# Side-chain changes in a nanobody designed against a Synechococcaceae DUF2442 protein

The starting design was a 113-residue nanobody (VHH) modelled against a DUF2442 domain-containing protein from Synechococcaceae. All structures and binding outcomes here were computed, and none was measured.

Target sequence: MPLQLTALHLLEGTQIQVMFNDGRCAAVDLAPLLNGPVFRELQHPDAFRGCRLDPDLGTVVWPNGADLAPEAIYFQAFRDDPSLTQLFERWGYLPAGSTSATQR

Starting nanobody: QVQLQESGGGLVQPGGSLRLSCAASGTLADIDLIGWYRQAPGKERELVASIDIDGNANYAESVEGRFTISRDNVKNTLYLQMNSLKPEDTAMYYCRDLIRGSWGQGTQVTVSS

Computed backbone of the complex, before any changes:
């Protein structure tokens, strides 16, 4: 089943509270993902607060046409969880062989 | 906004080669992580290869050693060199900014036995 956001709530600044369709929840700062021309405006709080959850896309969208991959948000939320390192490698967010704890 | 357009697909015999291109309408150097995905009939899209802004590449196990991803930030183009093609490589291939949620139209690669 493709990853989707199932809930979205605004927090302070560029932080959001999200729930994913795998049952996990997180508070996530999206600022590291807001690069490039379409996202640069969104680092301002007023523009950022215009986001909504799009149920057809299963992710956050903004009125200016910006959106984020659910996998990118998931990576940002859980990037420090070593149990997910292999998943992030398969998704392409980490280089292969990033898991050092189990192999030499 | 950066738009991505794939090209270079086609029909090829097993063992053959193709080079896919992905042209960016904006500045490719502004994209921190970009890659190629593929979708075979009846399957979900899967990552084939990705490359970060520093040139570090990541490959799916099924294509490692056969495919090479590269980016040319001067020409605003991402490439996928596909060698030793197999029938299981048959799919629609998509170029994607891994941060953005949107997809391009794709380019079809068909490896006929």
């Amino acid at each position: 089943m493709p990853l989707q956001l199932t809930a979205l709530h605004l927090l302070e600044g560029t932080q959001i509270q999200v729930m994913f369709n795998d049952g996990r929840c997180a508070a996530v700062d999206l600022a590291p993902l807001l690069n490039g021309p379409v996202f640069r405006e969104l680092q301002h709080p007023d523009a950022f607060r215009g986001c909504r959850l799009d149920p057809d896309l299963g992710t956050v969208v903004w009125p200016n046409g910006a959106d984020l991959a659910p996998e990118a948000i998931y990576f940002q939320a859980f990037r420090d969880d070593p149990s997910l390192t292999q998943l992030f490698e398969r998704w392409g967010y980490l280089p292969a062989g990033s898991t050092s704890a189990t192999q030499r | 906004q950066v738009q991505l357009q794939e090209s270079g697909g086609g029909l090829v015999q097993p063992g053959g080669s193709l080079r896919l291109s992905c042209a960016a309408s904006g500045t490719l150097a502004d994209i921190d992580l970009i890659g190629w995905y593929r979708q075979a009939p009846g399957k979900e899209r899967e990552l084939v290869a990705s490359i970060d802004i520093d040139g570090n590449a990541n490959y799916a196990e099924s294509v490692e050693g056969r495919f090479t991803i590269s980016r040319d930030n001067v020409k605003n183009t991402l490439y996928l060199q596909m060698n030793s093609l197999k029938p299981e490589d048959t799919a629609m291939y998509y170029c994607r900014d891994l941060i953005r949620g949107s997809w391009g139209q794709g380019t079809q690669v068909t490896v006929s036995s």

Residues are numbered sequentially along each chain, without an antibody numbering scheme.

The nanobody's CDR3 lay across the site. Its Leu98 packed against target Gly92 and Tyr93, and its backbone hydrogen-bonded to Tyr93. Binder Ile99 touched target Leu33 and shared a backbone hydrogen bond with Ala69. Binder Arg100 rested on target Phe39, and the backbone of binder Gly101 bonded to target Asp67.

In CDR1, Asp32 hydrogen-bonded to target Asn35, and the binder's own Leu33 met target Tyr93. CDR2's Ser50 and Asn58 bonded to the target backbone at Gly92 and Ala96, respectively. From the framework, Tyr37 and Leu47 engaged target Trp91, while Gln1 touched target Val38.

## Variant 1: D54N and L98I

D54N with L98I was predicted to be unfavorable for binding. Binder Asp54, in CDR2, had no steady contact, whereas Leu98 sat against target Gly92 and Tyr93. The variant could not be placed reliably. Isoleucine branches closer to the backbone than leucine and may have fitted poorly, but the two changes were not separated.

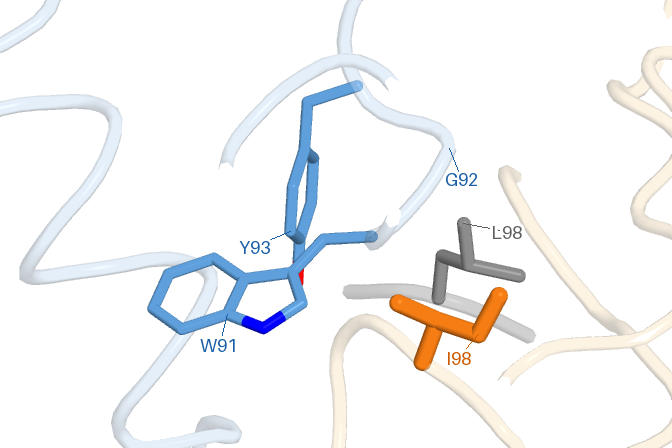
L98I beside target Trp91, Gly92 and Tyr93, with the old side chain gray, the new one orange and the target's residues blue. These views use one predicted model apiece and draw its polar contacts as dashes; only those that persist from model to model count as bonds in the text.

## Variant 2: R96L

Judged against the best design so far, the R96L variant's predicted hold was looser. Arg96, in CDR3, had only grazed target Ala69 and Glu71, yet leucine left the pose uncertain. A positive charge near the acidic Glu71 may have mattered more than that light contact suggested.

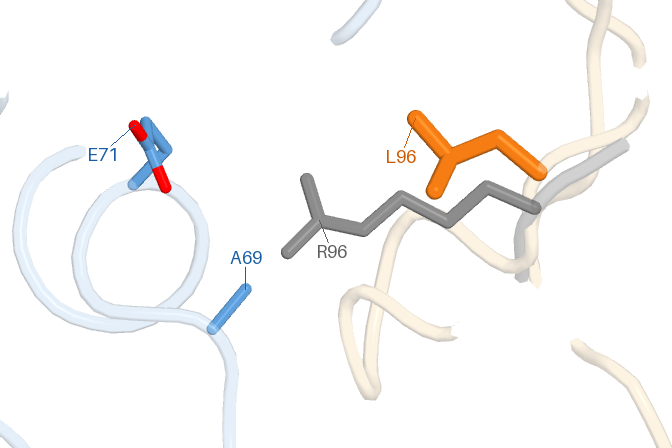
R96L with target Ala69 and Glu71.

## Variant 3: L33R

After L33R, the binder was expected to bind about as before. Arginine packed on target Tyr93 just as leucine had, probably because its long hydrocarbon stem could stand in for a nonpolar side chain. With no gain, the change was not kept.

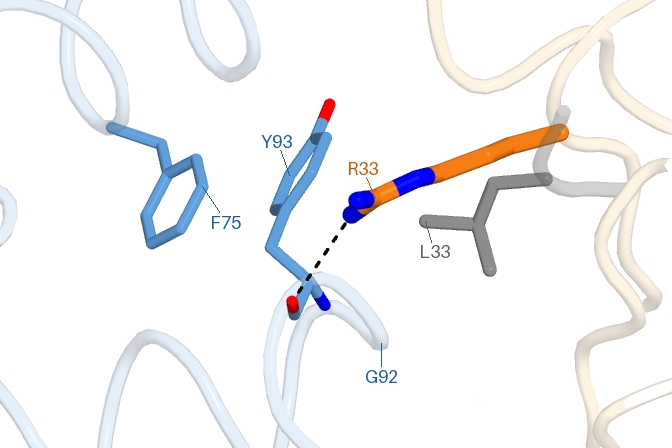
L33R near target Phe75, Gly92 and Tyr93.

## Variant 4: R100M and G101F

With R100M and G101F, the modelled hold was essentially unchanged. These CDR3 positions had supplied packing on target Phe39 and a backbone bond to Asp67. The variant's pose was too doubtful to show what replaced them, so the tie said little about either change. Neither was carried forward.

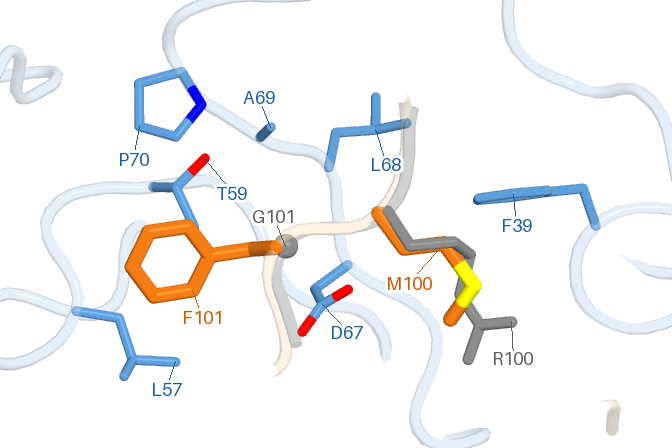
R100M and G101F near target Phe39, Leu57, Asp67 and Pro70.

## Variant 5: L33V and R100Y

L33V with R100Y was computed to be unfavorable for binding, and no dependable pose emerged. The shorter valine may have fallen short of target Tyr93. Alternatively, a rigid tyrosine ring may have settled against target Phe39 less easily than flexible arginine.

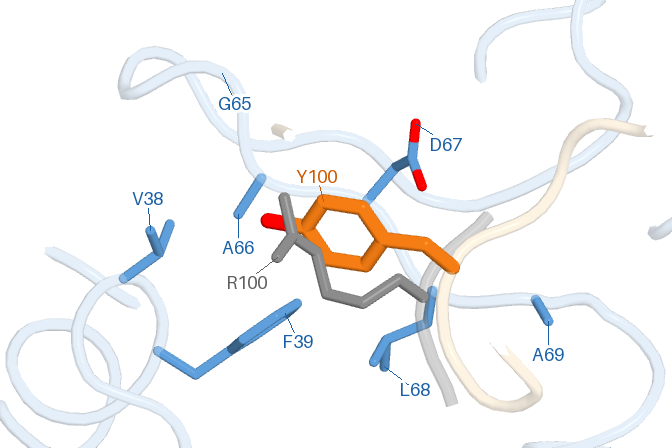
R100Y near target Val38, Phe39 and the stretch from Gly65 to Ala69.

## Variant 6: N58G

The N58G variant had a looser predicted hold than the best design so far. Binder Asn58 had packed on target Pro95 and hydrogen-bonded to the backbone of Ala96. Glycine has no side chain to offer and makes the backbone more flexible, which could explain why the binder's placement became unclear.

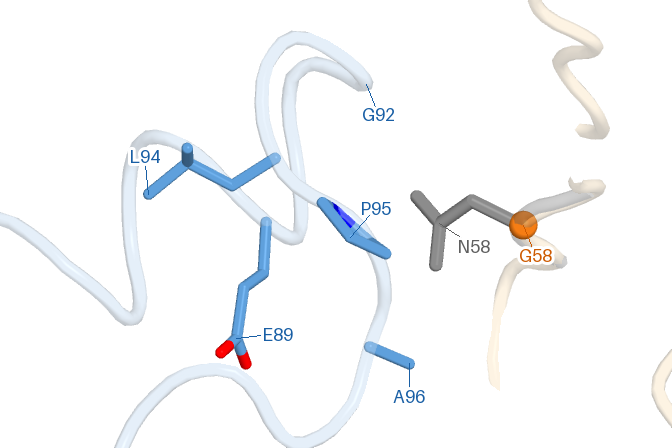
N58G, with the variant laid onto the earlier design's pose, near target Leu94, Pro95 and Ala96.

## Variant 7: D32L and L98V

After D32L and L98V, the binder was expected to bind more loosely. Leucine's side chain could not reproduce Asp32's hydrogen bond to target Asn35, and valine offered less surface to target Gly92 and Tyr93 than Leu98 had. Either could have mattered, and the model gave no trustworthy arrangement to inspect.

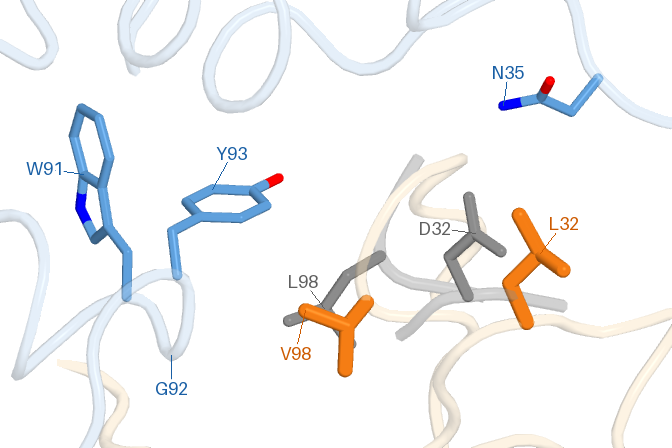
D32L and L98V with target Asn35, Trp91, Gly92 and Tyr93.

## Variant 8: R96N and I99E

With R96N and I99E, the predicted hold loosened and the pose was unresolved. The first change removed a positive charge near target Glu71. The second put a negative one where isoleucine had touched the nonpolar target Leu33. Both were plausible liabilities beside an acidic residue and a greasy patch.

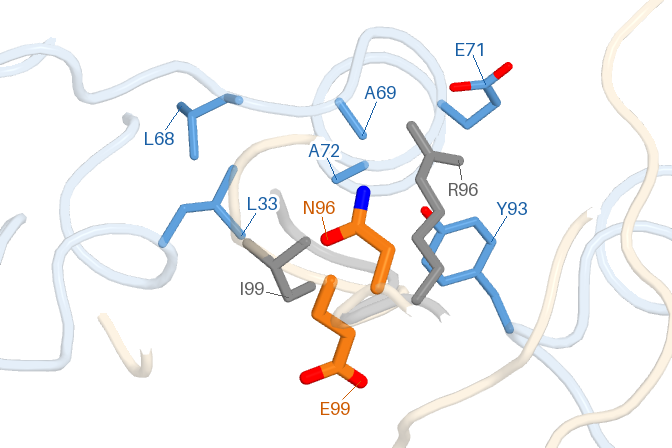
R96N and I99E near target Leu33, Ala69, Glu71 and Tyr93.

## Variant 9: L28F and G101R

L28F with G101R was predicted to be favorable for binding. Position 28, in CDR1, had no steady contact with either side chain. Arg101 kept glycine's backbone bond to target Asp67, added a hydrogen bond to the backbone of Leu57, and packed on Leu57, Thr59, Asp67, Ala69 and Pro70. Elsewhere, binder Asp30 met target Gly36, while binder Asp32 lost its bond to Asn35.

The contacts pointed toward arginine, with its long stem and hydrogen-bonding tip, though this pair alone could not establish that. Both changes were carried forward.

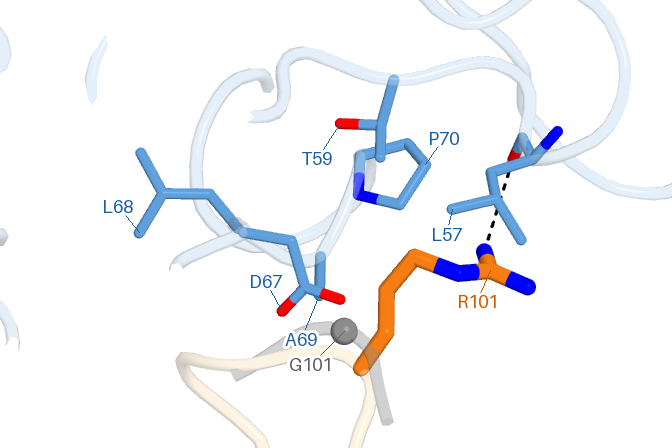
G101R among target Leu57, Thr59, Asp67, Ala69 and Pro70.

## Variant 10: D30G and R96Y

Against the new best design so far, the D30G and R96Y variant's modelled hold was far looser. In that parent, binder Asp30 packed on target Gly36 and Pro37, and Arg96 formed a salt bridge with Glu71. Glycine removed one side chain and tyrosine removed the other's charge. No convincing pose remained, and the loss could not be divided between them.

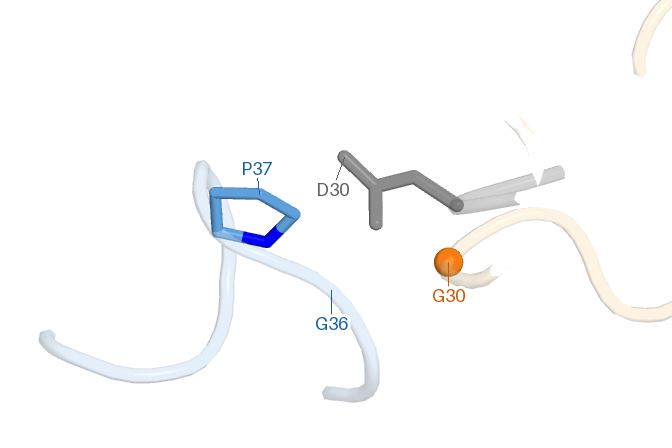
D30G beside target Gly36 and Pro37.

## Variant 11: I99M

After I99M, the binder was expected to bind more loosely. The backbone bond to target Ala69 survived, but methionine packed on target Tyr93 where isoleucine had touched target Leu33. Both side chains are nonpolar, so shape probably mattered: branched isoleucine is less flexible and may have held this part of CDR3 steadier.

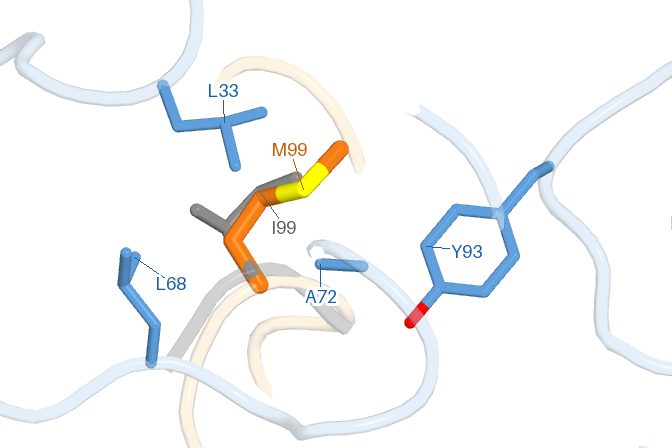
I99M near target Leu33, Leu68, Ala72 and Tyr93.

## Variant 12: S50T

With S50T, the predicted hold tightened greatly. Binder Ser50 had hydrogen-bonded to the backbone of target Gly92, whereas threonine packed against that residue. Binder Arg101 also stopped packing on Asp67. Glycine leaves its backbone exposed, and threonine's extra methyl group may have filled a gap there, although the contacts hardly explained so large a gain. This became the best design so far.

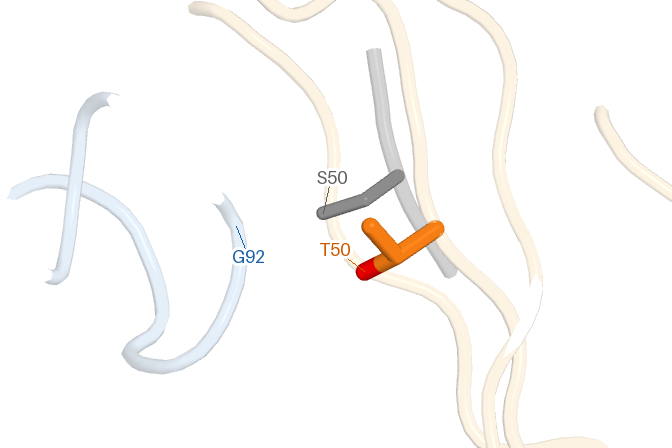
S50T against target Gly92.

## Variant 13: D30V and I99M

D30V with I99M was computed to be strongly unfavorable for binding. Valine packed on target Pro37 as aspartate had. Methionine kept the backbone bond to Ala69 and touched target Leu33, which isoleucine was not steadily doing in this parent. These contacts did not explain the drop, though I99M had already fared worse alone.

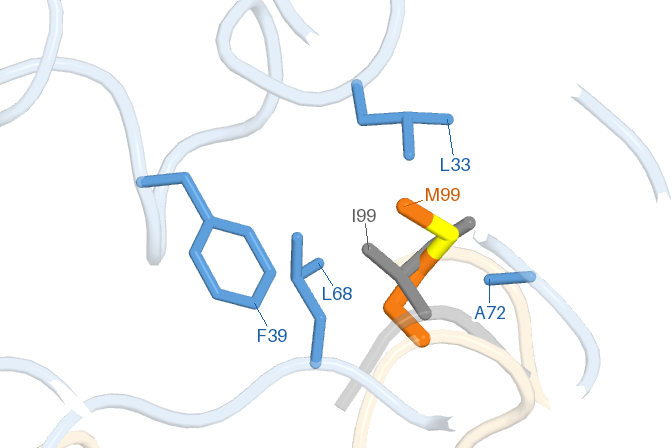
I99M with target Leu33, Phe39, Leu68 and Ala72.

## Variant 14: R101G

The R101G variant's predicted hold was far looser than that of the best design so far. Arginine had hydrogen-bonded to target Leu57 and Asp67 and packed on Leu57 and Pro70, while glycine merely brushed Ala69. Binder Asn58 regained its bond to Ala96, evidently without compensating. This reversal isolated Arg101 and supported its role in the earlier gain.

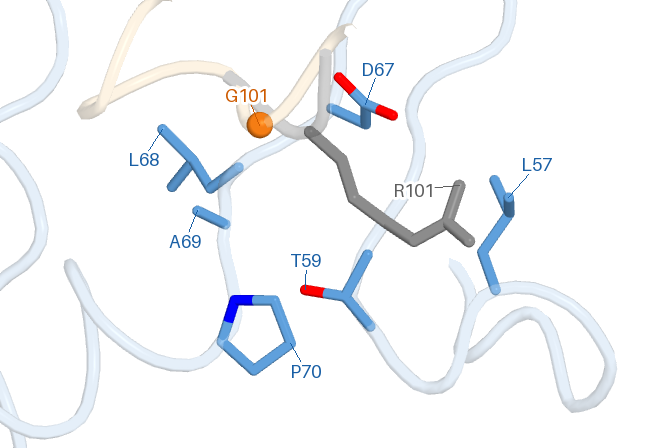
R101G near target Leu57, Thr59, Asp67, Ala69 and Pro70.

## Variant 15: L33D and I99M

After L33D and I99M, the binder was expected to bind much more loosely. Binder Leu33 had been in light contact with target Gly92 and Tyr93, and the short, charged aspartate made no steady contact. Met99 kept the Ala69 bond and packed on target Leu33 and Ala72, while binder Arg101 picked up Thr59. Added contacts thus did not guarantee a better prediction, and either change could have contributed to the loss.

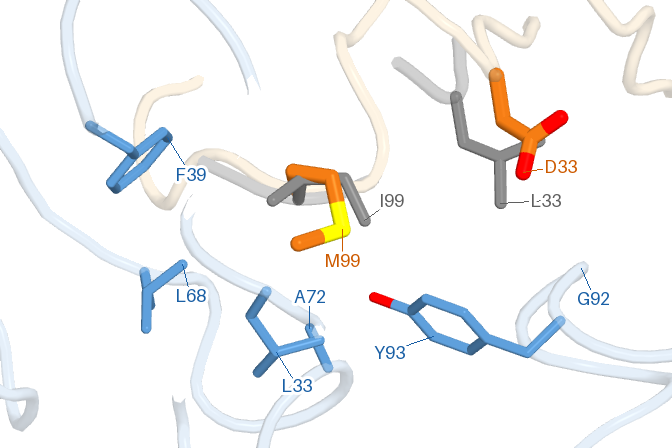
L33D and I99M near target Leu33, Ala72, Gly92 and Tyr93.

## Variant 16: L33G and L98I

With L33G and L98I, the modelled hold loosened sharply, and the binder had no well-defined position. Both original leucines had faced target Gly92 and Tyr93, Leu98 more closely. Removing one side chain while reshaping the other probably disrupted that shared patch.

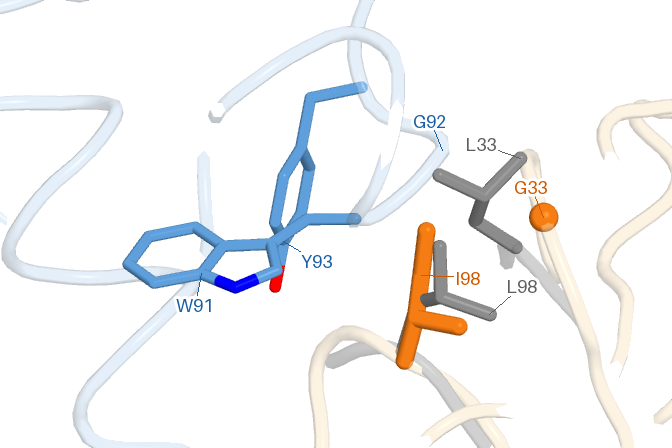
L33G and L98I beside target Trp91, Gly92 and Tyr93.

## Variant 17: F28N and L33F

F28N with L33F was predicted to be favorable for binding. Asn28 packed on target Val38, where phenylalanine had made no steady contact. Phe33 packed on target Tyr93, which leucine had only skimmed, plausibly because a broad aromatic ring suited the tyrosine. Binder Arg96 also gained a hydrogen bond to Tyr93, and Asn58 bonded to Ala96 again. Neither change could be credited alone, and both were kept.

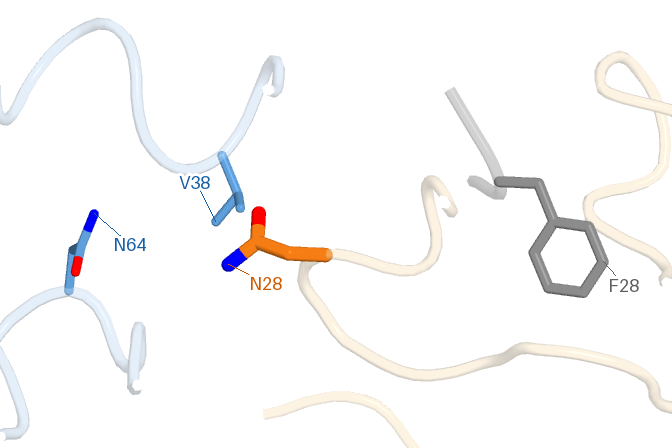
F28N near target Val38 and Asn64, with the old binder laid onto the new pose.

## Variant 18: N28I

Judged against the best design so far, the N28I variant's predicted hold was neither firmer nor looser. Isoleucine also packed on target Val38, suggesting that this contact did not require asparagine's amide. The bonds from binder Asn58 to Ala96 and from Arg96 to Tyr93 disappeared without an evident penalty. Asn28 stayed.

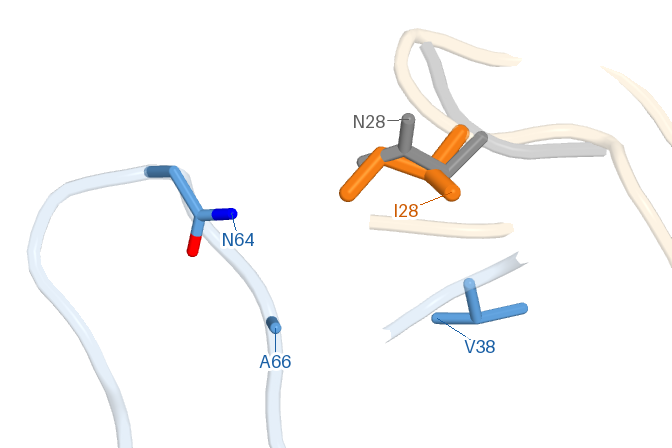
N28I near target Val38, Asn64 and Ala66.

## The final design

Variant 17 was the best overall, carrying L28N, L33F, S50T and G101R relative to the start. Its interface was modelled with confidence, and its predicted binding was far better than the starting design's.

Final nanobody: QVQLQESGGGLVQPGGSLRLSCAASGTNADIDFIGWYRQAPGKERELVATIDIDGNANYAESVEGRFTISRDNVKNTLYLQMNSLKPEDTAMYYCRDLIRRSWGQGTQVTVSS

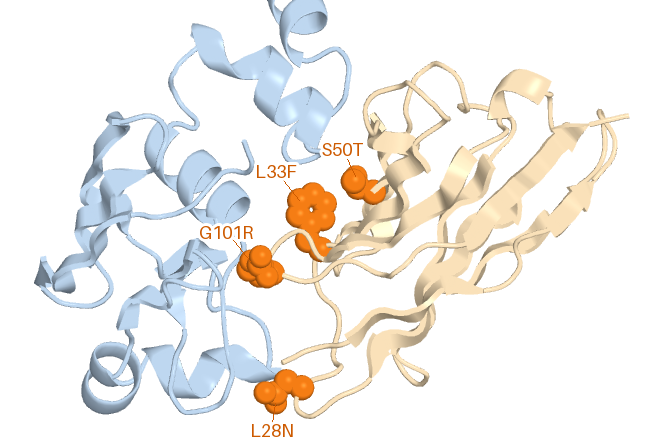
The final complex, with the target pale blue, the binder pale orange and side chains that differ from the start as orange spheres.

## What this target wants from a binder

The predictions favored close packing around target Gly92 and Tyr93, supplied by binder Thr50, Leu98 and Phe33. Threonine at 50 had direct support from a single change. Position 33 seemed to prefer a large side chain, since arginine was tolerated and phenylalanine accompanied a gain. Framework Tyr37 and Leu47 completed this patch at target Trp91 and Gly92.

In CDR3, the predictions favored arginine at 101, reaching target Leu57 and Pro70, and arginine at 96, pairing with Glu71. Branched, nonpolar Ile99 sat beside target Phe39, as did Arg100, and backbone bonds tied the loop to Asp67, Ala69 and Tyr93. At the edges, binder Asn58 was worth keeping against target Pro95 and Ala96, while position 28 accepted asparagine or isoleucine against Val38.

The clearest things to avoid were glycine at binder positions 58 or 101, leucine at 96 and methionine at 99. Small residues at 33, isoleucine or valine at 98, and replacements for Asp30 also accompanied weaker predicted binding, but only in paired changes, so those warnings are less certain.